Edits to a minibinder against a molybdopterin converting factor subunit

The target was the small subunit of molybdopterin converting factor from Desulfosporosinus.

Target sequence: MGSPIRNGGHIRLAIETLKGETDVRVTIKLFATFRDGRFKVEERELSEGTCVLDIIQPLNIKPEEIAICLLNGKDAKEHTVLKDGDTLALFPPVGGG

Starting binder sequence: NHEEEIAKIMREIGEDTIEDVKKMKKSGSSVEEMMKEVESFYNEANQALKIYAEKGYNITEGKKVFEKNFKKLLDLVYSPQ

Every structure and binding effect described here was predicted by computation, not measured.

1. Glutamine 47, which lay against target Leu70 from the binder's second helix, was changed to phenylalanine. The mutant was predicted to associate far less readily than the parent (the best design so far, here the starting sequence). Phe47 kept the Leu70 contact and reached target Asp75, while binder Lys55 lost touch with target Ala67. A bulky nonpolar ring may have been a poor neighbour for the charged aspartate.

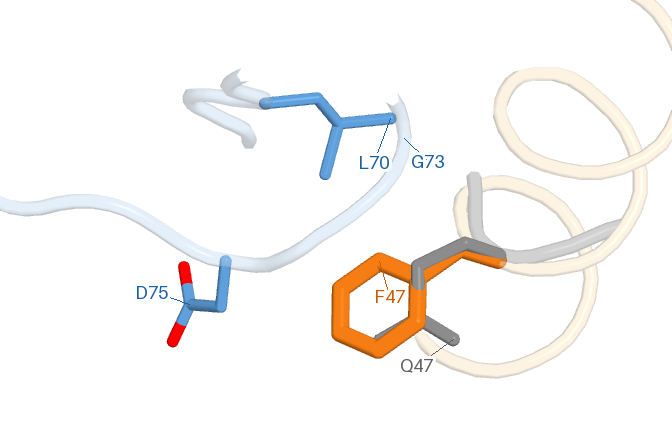
Glutamine 47 to phenylalanine, with the old side chain in gray, the new one in orange, and target Leu70, Gly73 and Asp75 in blue. Here and below, any dashes link polar atoms that lie close in one sampled model; the description keeps to bonds found in a majority of the models.

2. Glutamate 12, in the first helix, was changed to leucine. The glutamate had rested on target Phe31 and Arg35, formed a salt bridge with that arginine and hydrogen bonded to the backbone of target Ala32. The mutant lost much of its predicted affinity. It could not be placed reliably on the target, plausibly because leucine can make neither polar interaction.

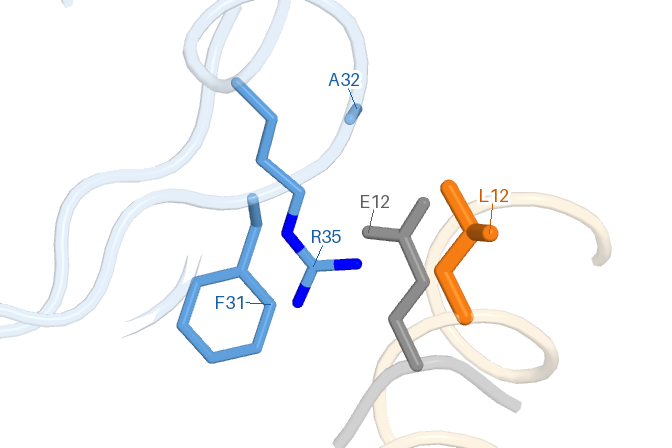
Glutamate 12 to leucine, with target Phe31, Ala32 and Arg35.

3. Aspartate 16, the first helix's other salt-bridge partner for target Arg35, was changed to tryptophan. The mutant showed much poorer predicted binding. Trp16 spread over target Lys29, Phe31 and Val41, but its salt bridge was gone, and binder Glu12 lost its hydrogen bond to target Ala32. The added packing apparently did not repay these polar losses.

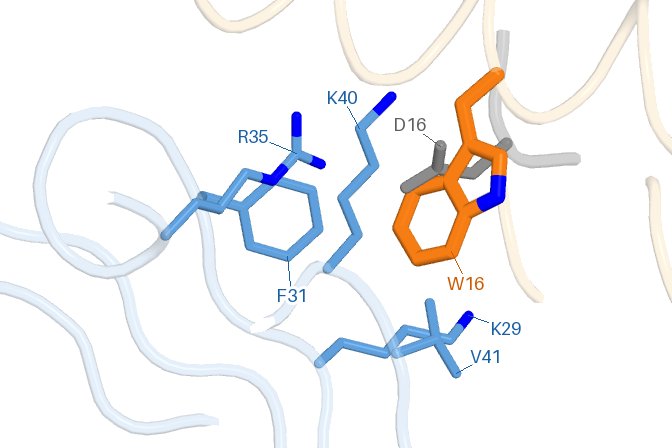
Aspartate 16 to tryptophan, with target Lys29, Phe31, Arg35 and Val41.

4. Three first-helix edits were combined: histidine 2 to lysine, isoleucine 6 to aspartate and glutamate 12 to leucine. His2 had touched target Val94 and Gly95, Ile6 had touched the same valine, and Glu12 had engaged target Phe31, Ala32 and Arg35. Binding after these edits was predicted to be greatly reduced. No dependable arrangement of the complex emerged. Leu12 had been very damaging alone, so the other two edits could not be judged.

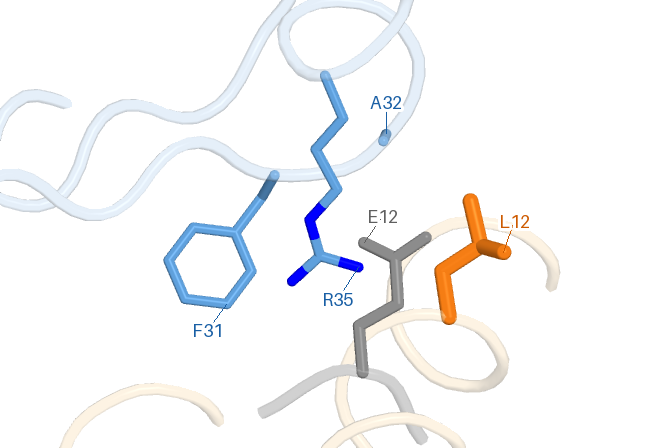
Glutamate 12 to leucine in the triple mutant, with target Phe31, Ala32 and Arg35.

5. Glutamate 5 was changed to aspartate, isoleucine 9 to proline and glutamine 47 to histidine. Glu5 had contacted target Val94 and hydrogen bonded to the backbone of target Gly95, Ile9 had sat against target Ala32 and Phe91, and Gln47 against target Leu70. The modelled interaction lost considerable strength against the parent. Its geometry was uncertain. Proline may have disrupted the first helix, although no edit was tested separately.

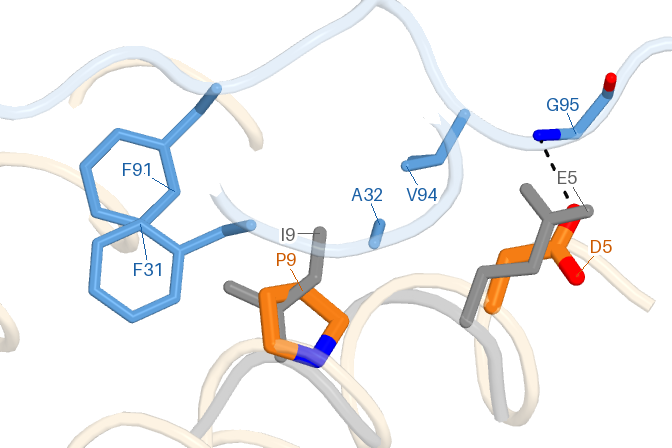
Isoleucine 9 to proline and glutamate 5 to aspartate, with target Ala32, Phe91, Val94 and Gly95.

6. Glutamate 12, the partner of target Phe31, Ala32 and Arg35, was changed to histidine. The mutant was predicted to associate much less readily than the parent. Its position on the target was unresolved. Histidine can form hydrogen bonds but lacks a negative charge, which suggested that polarity alone was insufficient here.

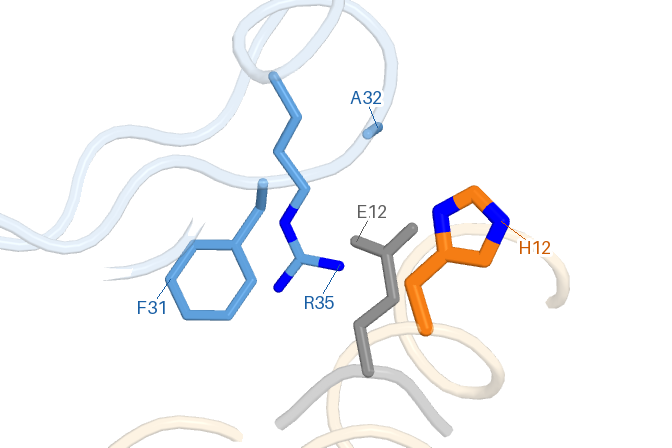
Glutamate 12 to histidine, with target Phe31, Ala32 and Arg35.

7. Glutamate 12 was next changed to arginine, reversing the charge that had paired with target Arg35. Predicted affinity fell sharply. No trustworthy contacts could be assigned, but the edit presumably replaced an attraction with repulsion between two positive side chains.

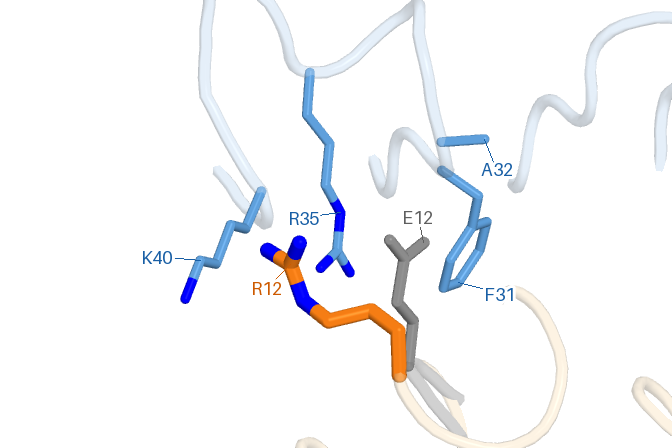
Glutamate 12 to arginine, superimposed on the parent's pose, with target Phe31, Ala32, Arg35 and Lys40.

8. Tyrosine 52, in the second helix, was changed to methionine. The tyrosine had packed against target Ile68 and Val94 and hydrogen bonded to the backbone of target Pro92. The mutant showed far poorer computed binding. It had no well-defined placement. A flexible chain, although hydrophobic, probably could not stand in for the broad, rigid ring.

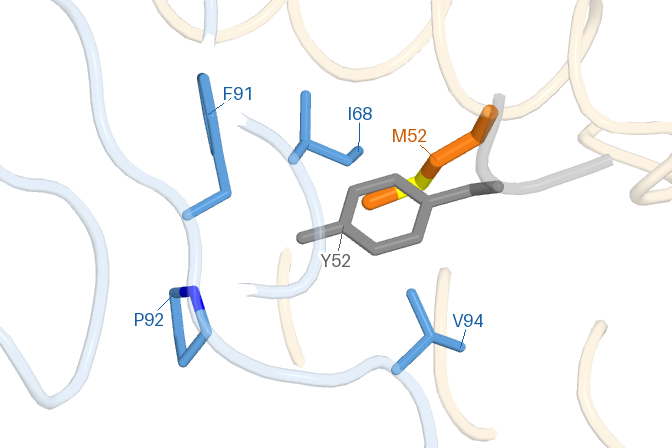
Tyrosine 52 to methionine, with target Ile68, Phe91, Pro92 and Val94.

9. Isoleucine 13 was changed to alanine, tyrosine 52 to leucine and glutamate 54 to serine. Ile13 had lain against target Phe31 and Phe91, Tyr52 had engaged target Ile68, Pro92 and Val94, and Glu54 had made no lasting target contact. Predicted binding to the target was greatly reduced. The complex could not be modelled with confidence. Shrinking a hydrophobic side chain on each helix was a likely cause, though the individual effects were unknown.

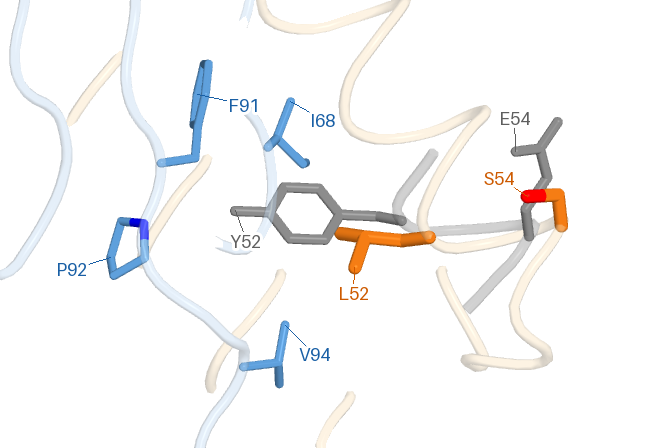
Tyrosine 52 to leucine and glutamate 54 to serine, with target Ile68, Phe91, Pro92 and Val94.

10. Isoleucine 13 was changed to valine, alanine 48 to glutamine and tyrosine 52 to aspartate. Ile13 and Ala48 had met target Phe91 from different helices, with Ile13 also touching target Phe31, while Tyr52 had spanned target Ile68 and Val94. The computed interaction was far weaker than the parent's. No clear binding mode was found. Crowding at position 48 and a charge in place of the ring could each have contributed.

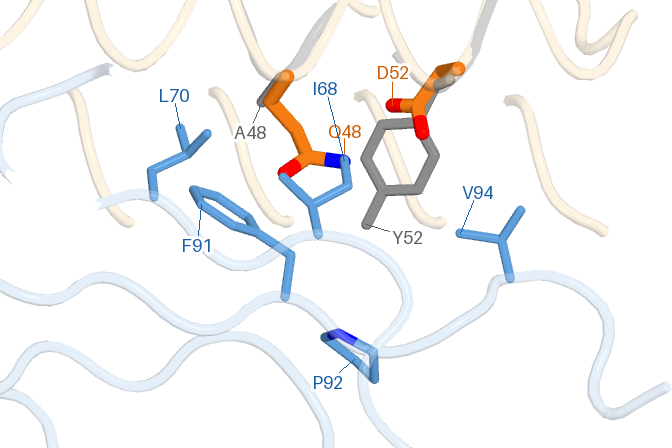
Tyrosine 52 to aspartate and alanine 48 to glutamine, superimposed on the parent's pose, with target Ile68, Leu70, Phe91 and Val94.

11. Tyrosine 52 was changed to phenylalanine, removing the hydroxyl that had bonded to target Pro92. The mutant was predicted to associate less readily than the parent. Phe52 still touched target Ile68 and Val94, but the hydrogen bond disappeared, as did the contact between binder Lys55 and target Ala67. The penalty was smaller than with methionine, suggesting that the ring did much of the work.

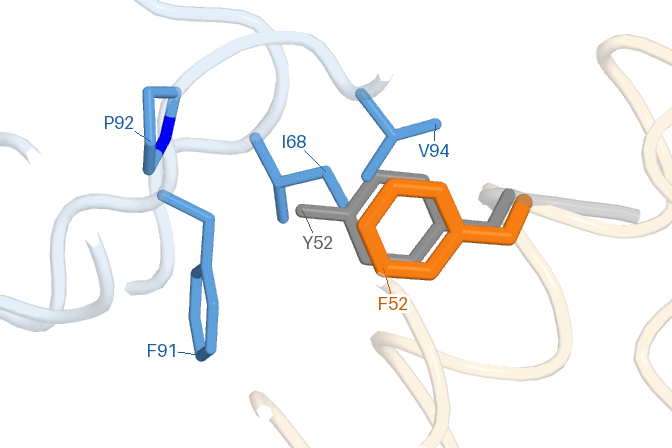
Tyrosine 52 to phenylalanine, with target Ile68, Phe91, Pro92 and Val94.

12. Histidine 2, which touched target Val94 and Gly95 from the start of the first helix, was changed to alanine. The mutant gained predicted affinity and replaced the starting sequence as the parent. Ala2 retained only the valine contact, so the contacts did not explain the gain. Alanine's preference for helices may have helped.

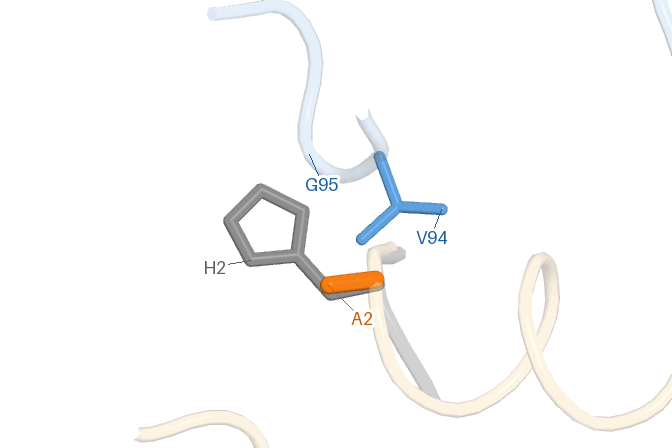
Histidine 2 to alanine, with target Val94 and Gly95.

13. Lysine 55, which leaned on target Ala67 from late in the second helix, was changed to arginine. The mutant showed essentially unchanged predicted binding, and the parent was retained. Arg55 hydrogen bonded to the backbone of that alanine, while binder Tyr57, in a loop, lost its bond to the backbone of target Val94. The two changes may have cancelled.

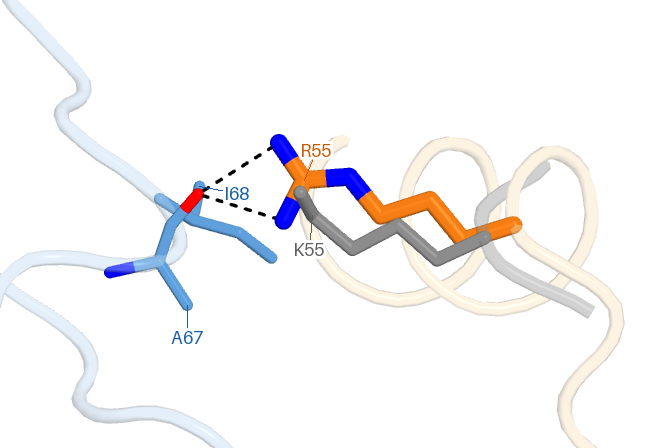
Lysine 55 to arginine, with target Ala67 and Ile68.

14. Valine 21 was changed to isoleucine, serine 40 to methionine and lysine 55 to arginine. Neither Val21 in the first helix nor Ser40 in the second had consistently touched the target, whereas Lys55 had contacted target Ala67. Binding after these edits was predicted to improve, and all three were carried forward.

Met40 reached target Asn72 and Thr87, Arg55 again bonded to the backbone of target Ala67, and Ile21 made no persistent target contact. Binder Glu44 shifted its packing from target Ala89 to target Lys29. Because Arg55 alone had been neutral, the longer reach of Met40 was a plausible explanation, but a contribution from Ile21 or from the combination could not be excluded.

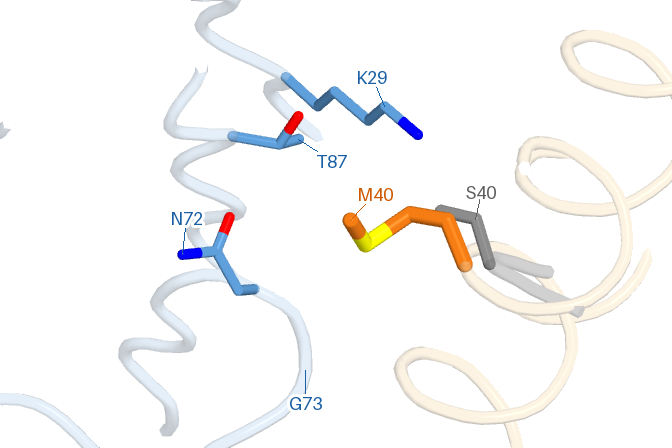
Serine 40 to methionine, with target Lys29, Asn72, Gly73 and Thr87.

15. Isoleucine 6 was changed to arginine, asparagine 43 to phenylalanine and tyrosine 52 to glutamine. Ile6 and Tyr52 had both packed against target Val94, the tyrosine also engaging target Ile68 and Pro92, while Asn43 had only grazed target Gly73. The interaction lost much of the parent's predicted strength. The binder's position became uncertain. Putting two polar side chains beside the hydrophobic valine was a likely cause, though the three edits could not be separated.

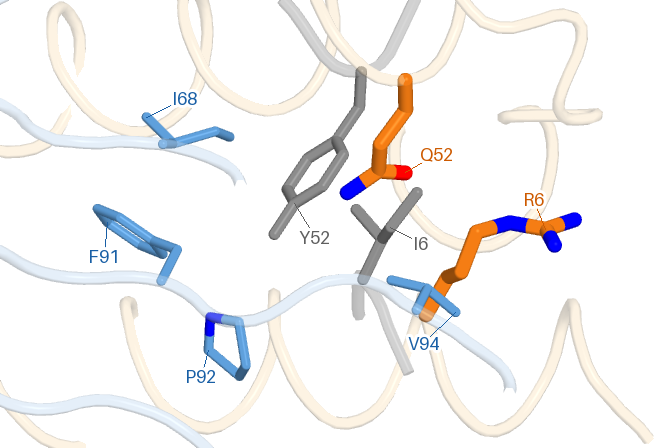
Tyrosine 52 to glutamine and isoleucine 6 to arginine, with target Ile68, Phe91, Pro92 and Val94.

16. Tyrosine 52, still hydrogen bonded to target Pro92, was changed to phenylalanine in the updated parent. The mutant was predicted to associate about as readily as that parent, and tyrosine was kept. Phe52 preserved the packing with target Ile68 and Val94 without the hydrogen bond. Unlike in mutant 11, no contact was lost elsewhere, so the hydroxyl's value appeared to depend on the rest of the binder.

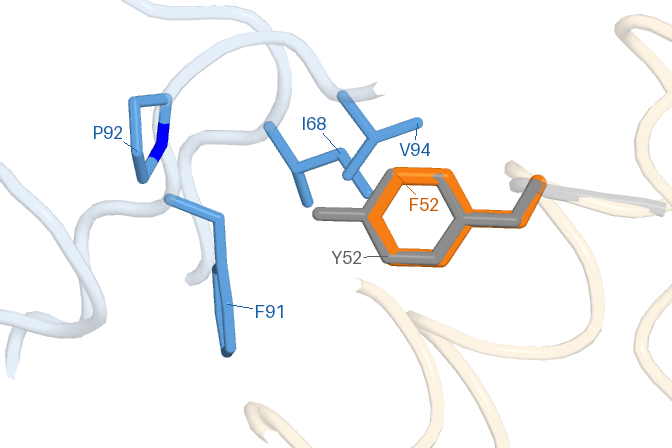
Tyrosine 52 to phenylalanine in the updated parent, with target Ile68, Phe91, Pro92 and Val94.

17. Isoleucine 6, which rested against target Val94, was changed to alanine. The mutant lost predicted affinity. Ala6 only brushed the valine, suggesting that a methyl group was too short to maintain the hydrophobic packing.

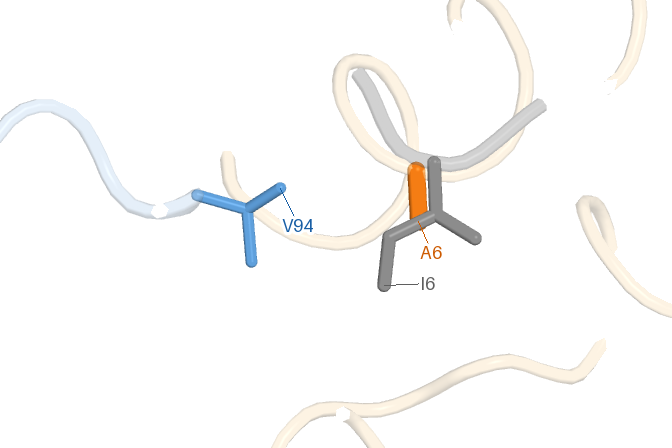
Isoleucine 6 to alanine, with target Val94.

18. Glutamate 5 was changed to glutamine, isoleucine 9 to leucine and aspartate 16 to methionine. Glu5 had engaged target Val94 and Gly95, Ile9 had touched target Ala32 and Phe91, and Asp16 had paired with target Arg35. The mutant showed poorer predicted binding. Gln5 reproduced the glutamate's contacts, Leu9 kept only the phenylalanine contact, and Met16 exchanged the salt bridge for packing with target Lys29, Phe31 and Val41. That exchange resembled mutant 3 and may again have been costly, as may the lost contact at position 9.

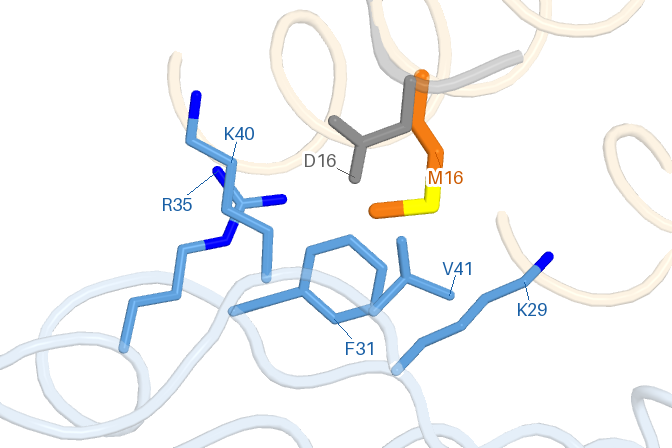
Aspartate 16 to methionine, with target Lys29, Phe31, Arg35 and Val41.

19. Glutamate 44, a second-helix residue that lay against target Lys29 and formed a salt bridge with it, was changed to isoleucine. Predicted binding to the target improved, and the edit was kept. Ile44 gave up the lysine and settled against target Ala89 and Phe91. Covering this nonpolar patch of the target's strand was apparently worth more than the charge pair.

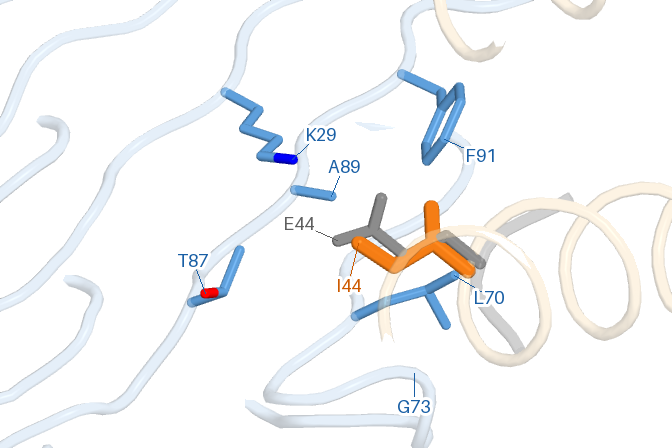
Glutamate 44 to isoleucine, with target Lys29, Leu70, Ala89 and Phe91.

Mutant 19 was the best design overall, with a confidently modelled interface and far better predicted binding than the start. It carried histidine 2 to alanine, valine 21 to isoleucine, serine 40 to methionine, glutamate 44 to isoleucine and lysine 55 to arginine.

Final binder sequence: NAEEEIAKIMREIGEDTIEDIKKMKKSGSSVEEMMKEVEMFYNIANQALKIYAERGYNITEGKKVFEKNFKKLLDLVYSPQ

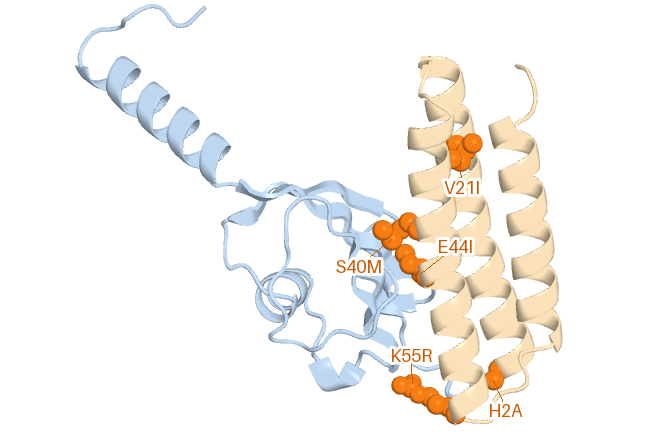
The final complex, with the target in pale blue, the binder in pale orange and side chains that differ from the start as orange spheres.

The predictions favored a binder that covered the target's hydrophobic surface with two helices and presented acidic side chains to target Arg35. Binder Ile9, Ile13, Ile44 and the small Ala48 gathered around target Phe91, with isoleucine preferred to a salt-bridging glutamate at position 44. Target Val94 was best served by a sizeable hydrophobic residue at position 6 and an aromatic ring at 52, with alanine preferred to histidine at 2. The ring seemed to matter more than its hydroxyl, whose hydrogen bond was absent from the final model. Glutamate was strongly favored at 12, as was aspartate over tryptophan at 16.

Around this core, the best design kept Gln47 on target Leu70 and Ile51 on target Ile68, extended Met40 to target Asn72 and Thr87, and hydrogen bonded to the target backbone through Glu5, Arg55 and Tyr57. The predictions argued against phenylalanine at 47, shortening Ile6, removing the ring at 52, and giving up either acidic partner of target Arg35, even in return for more packing.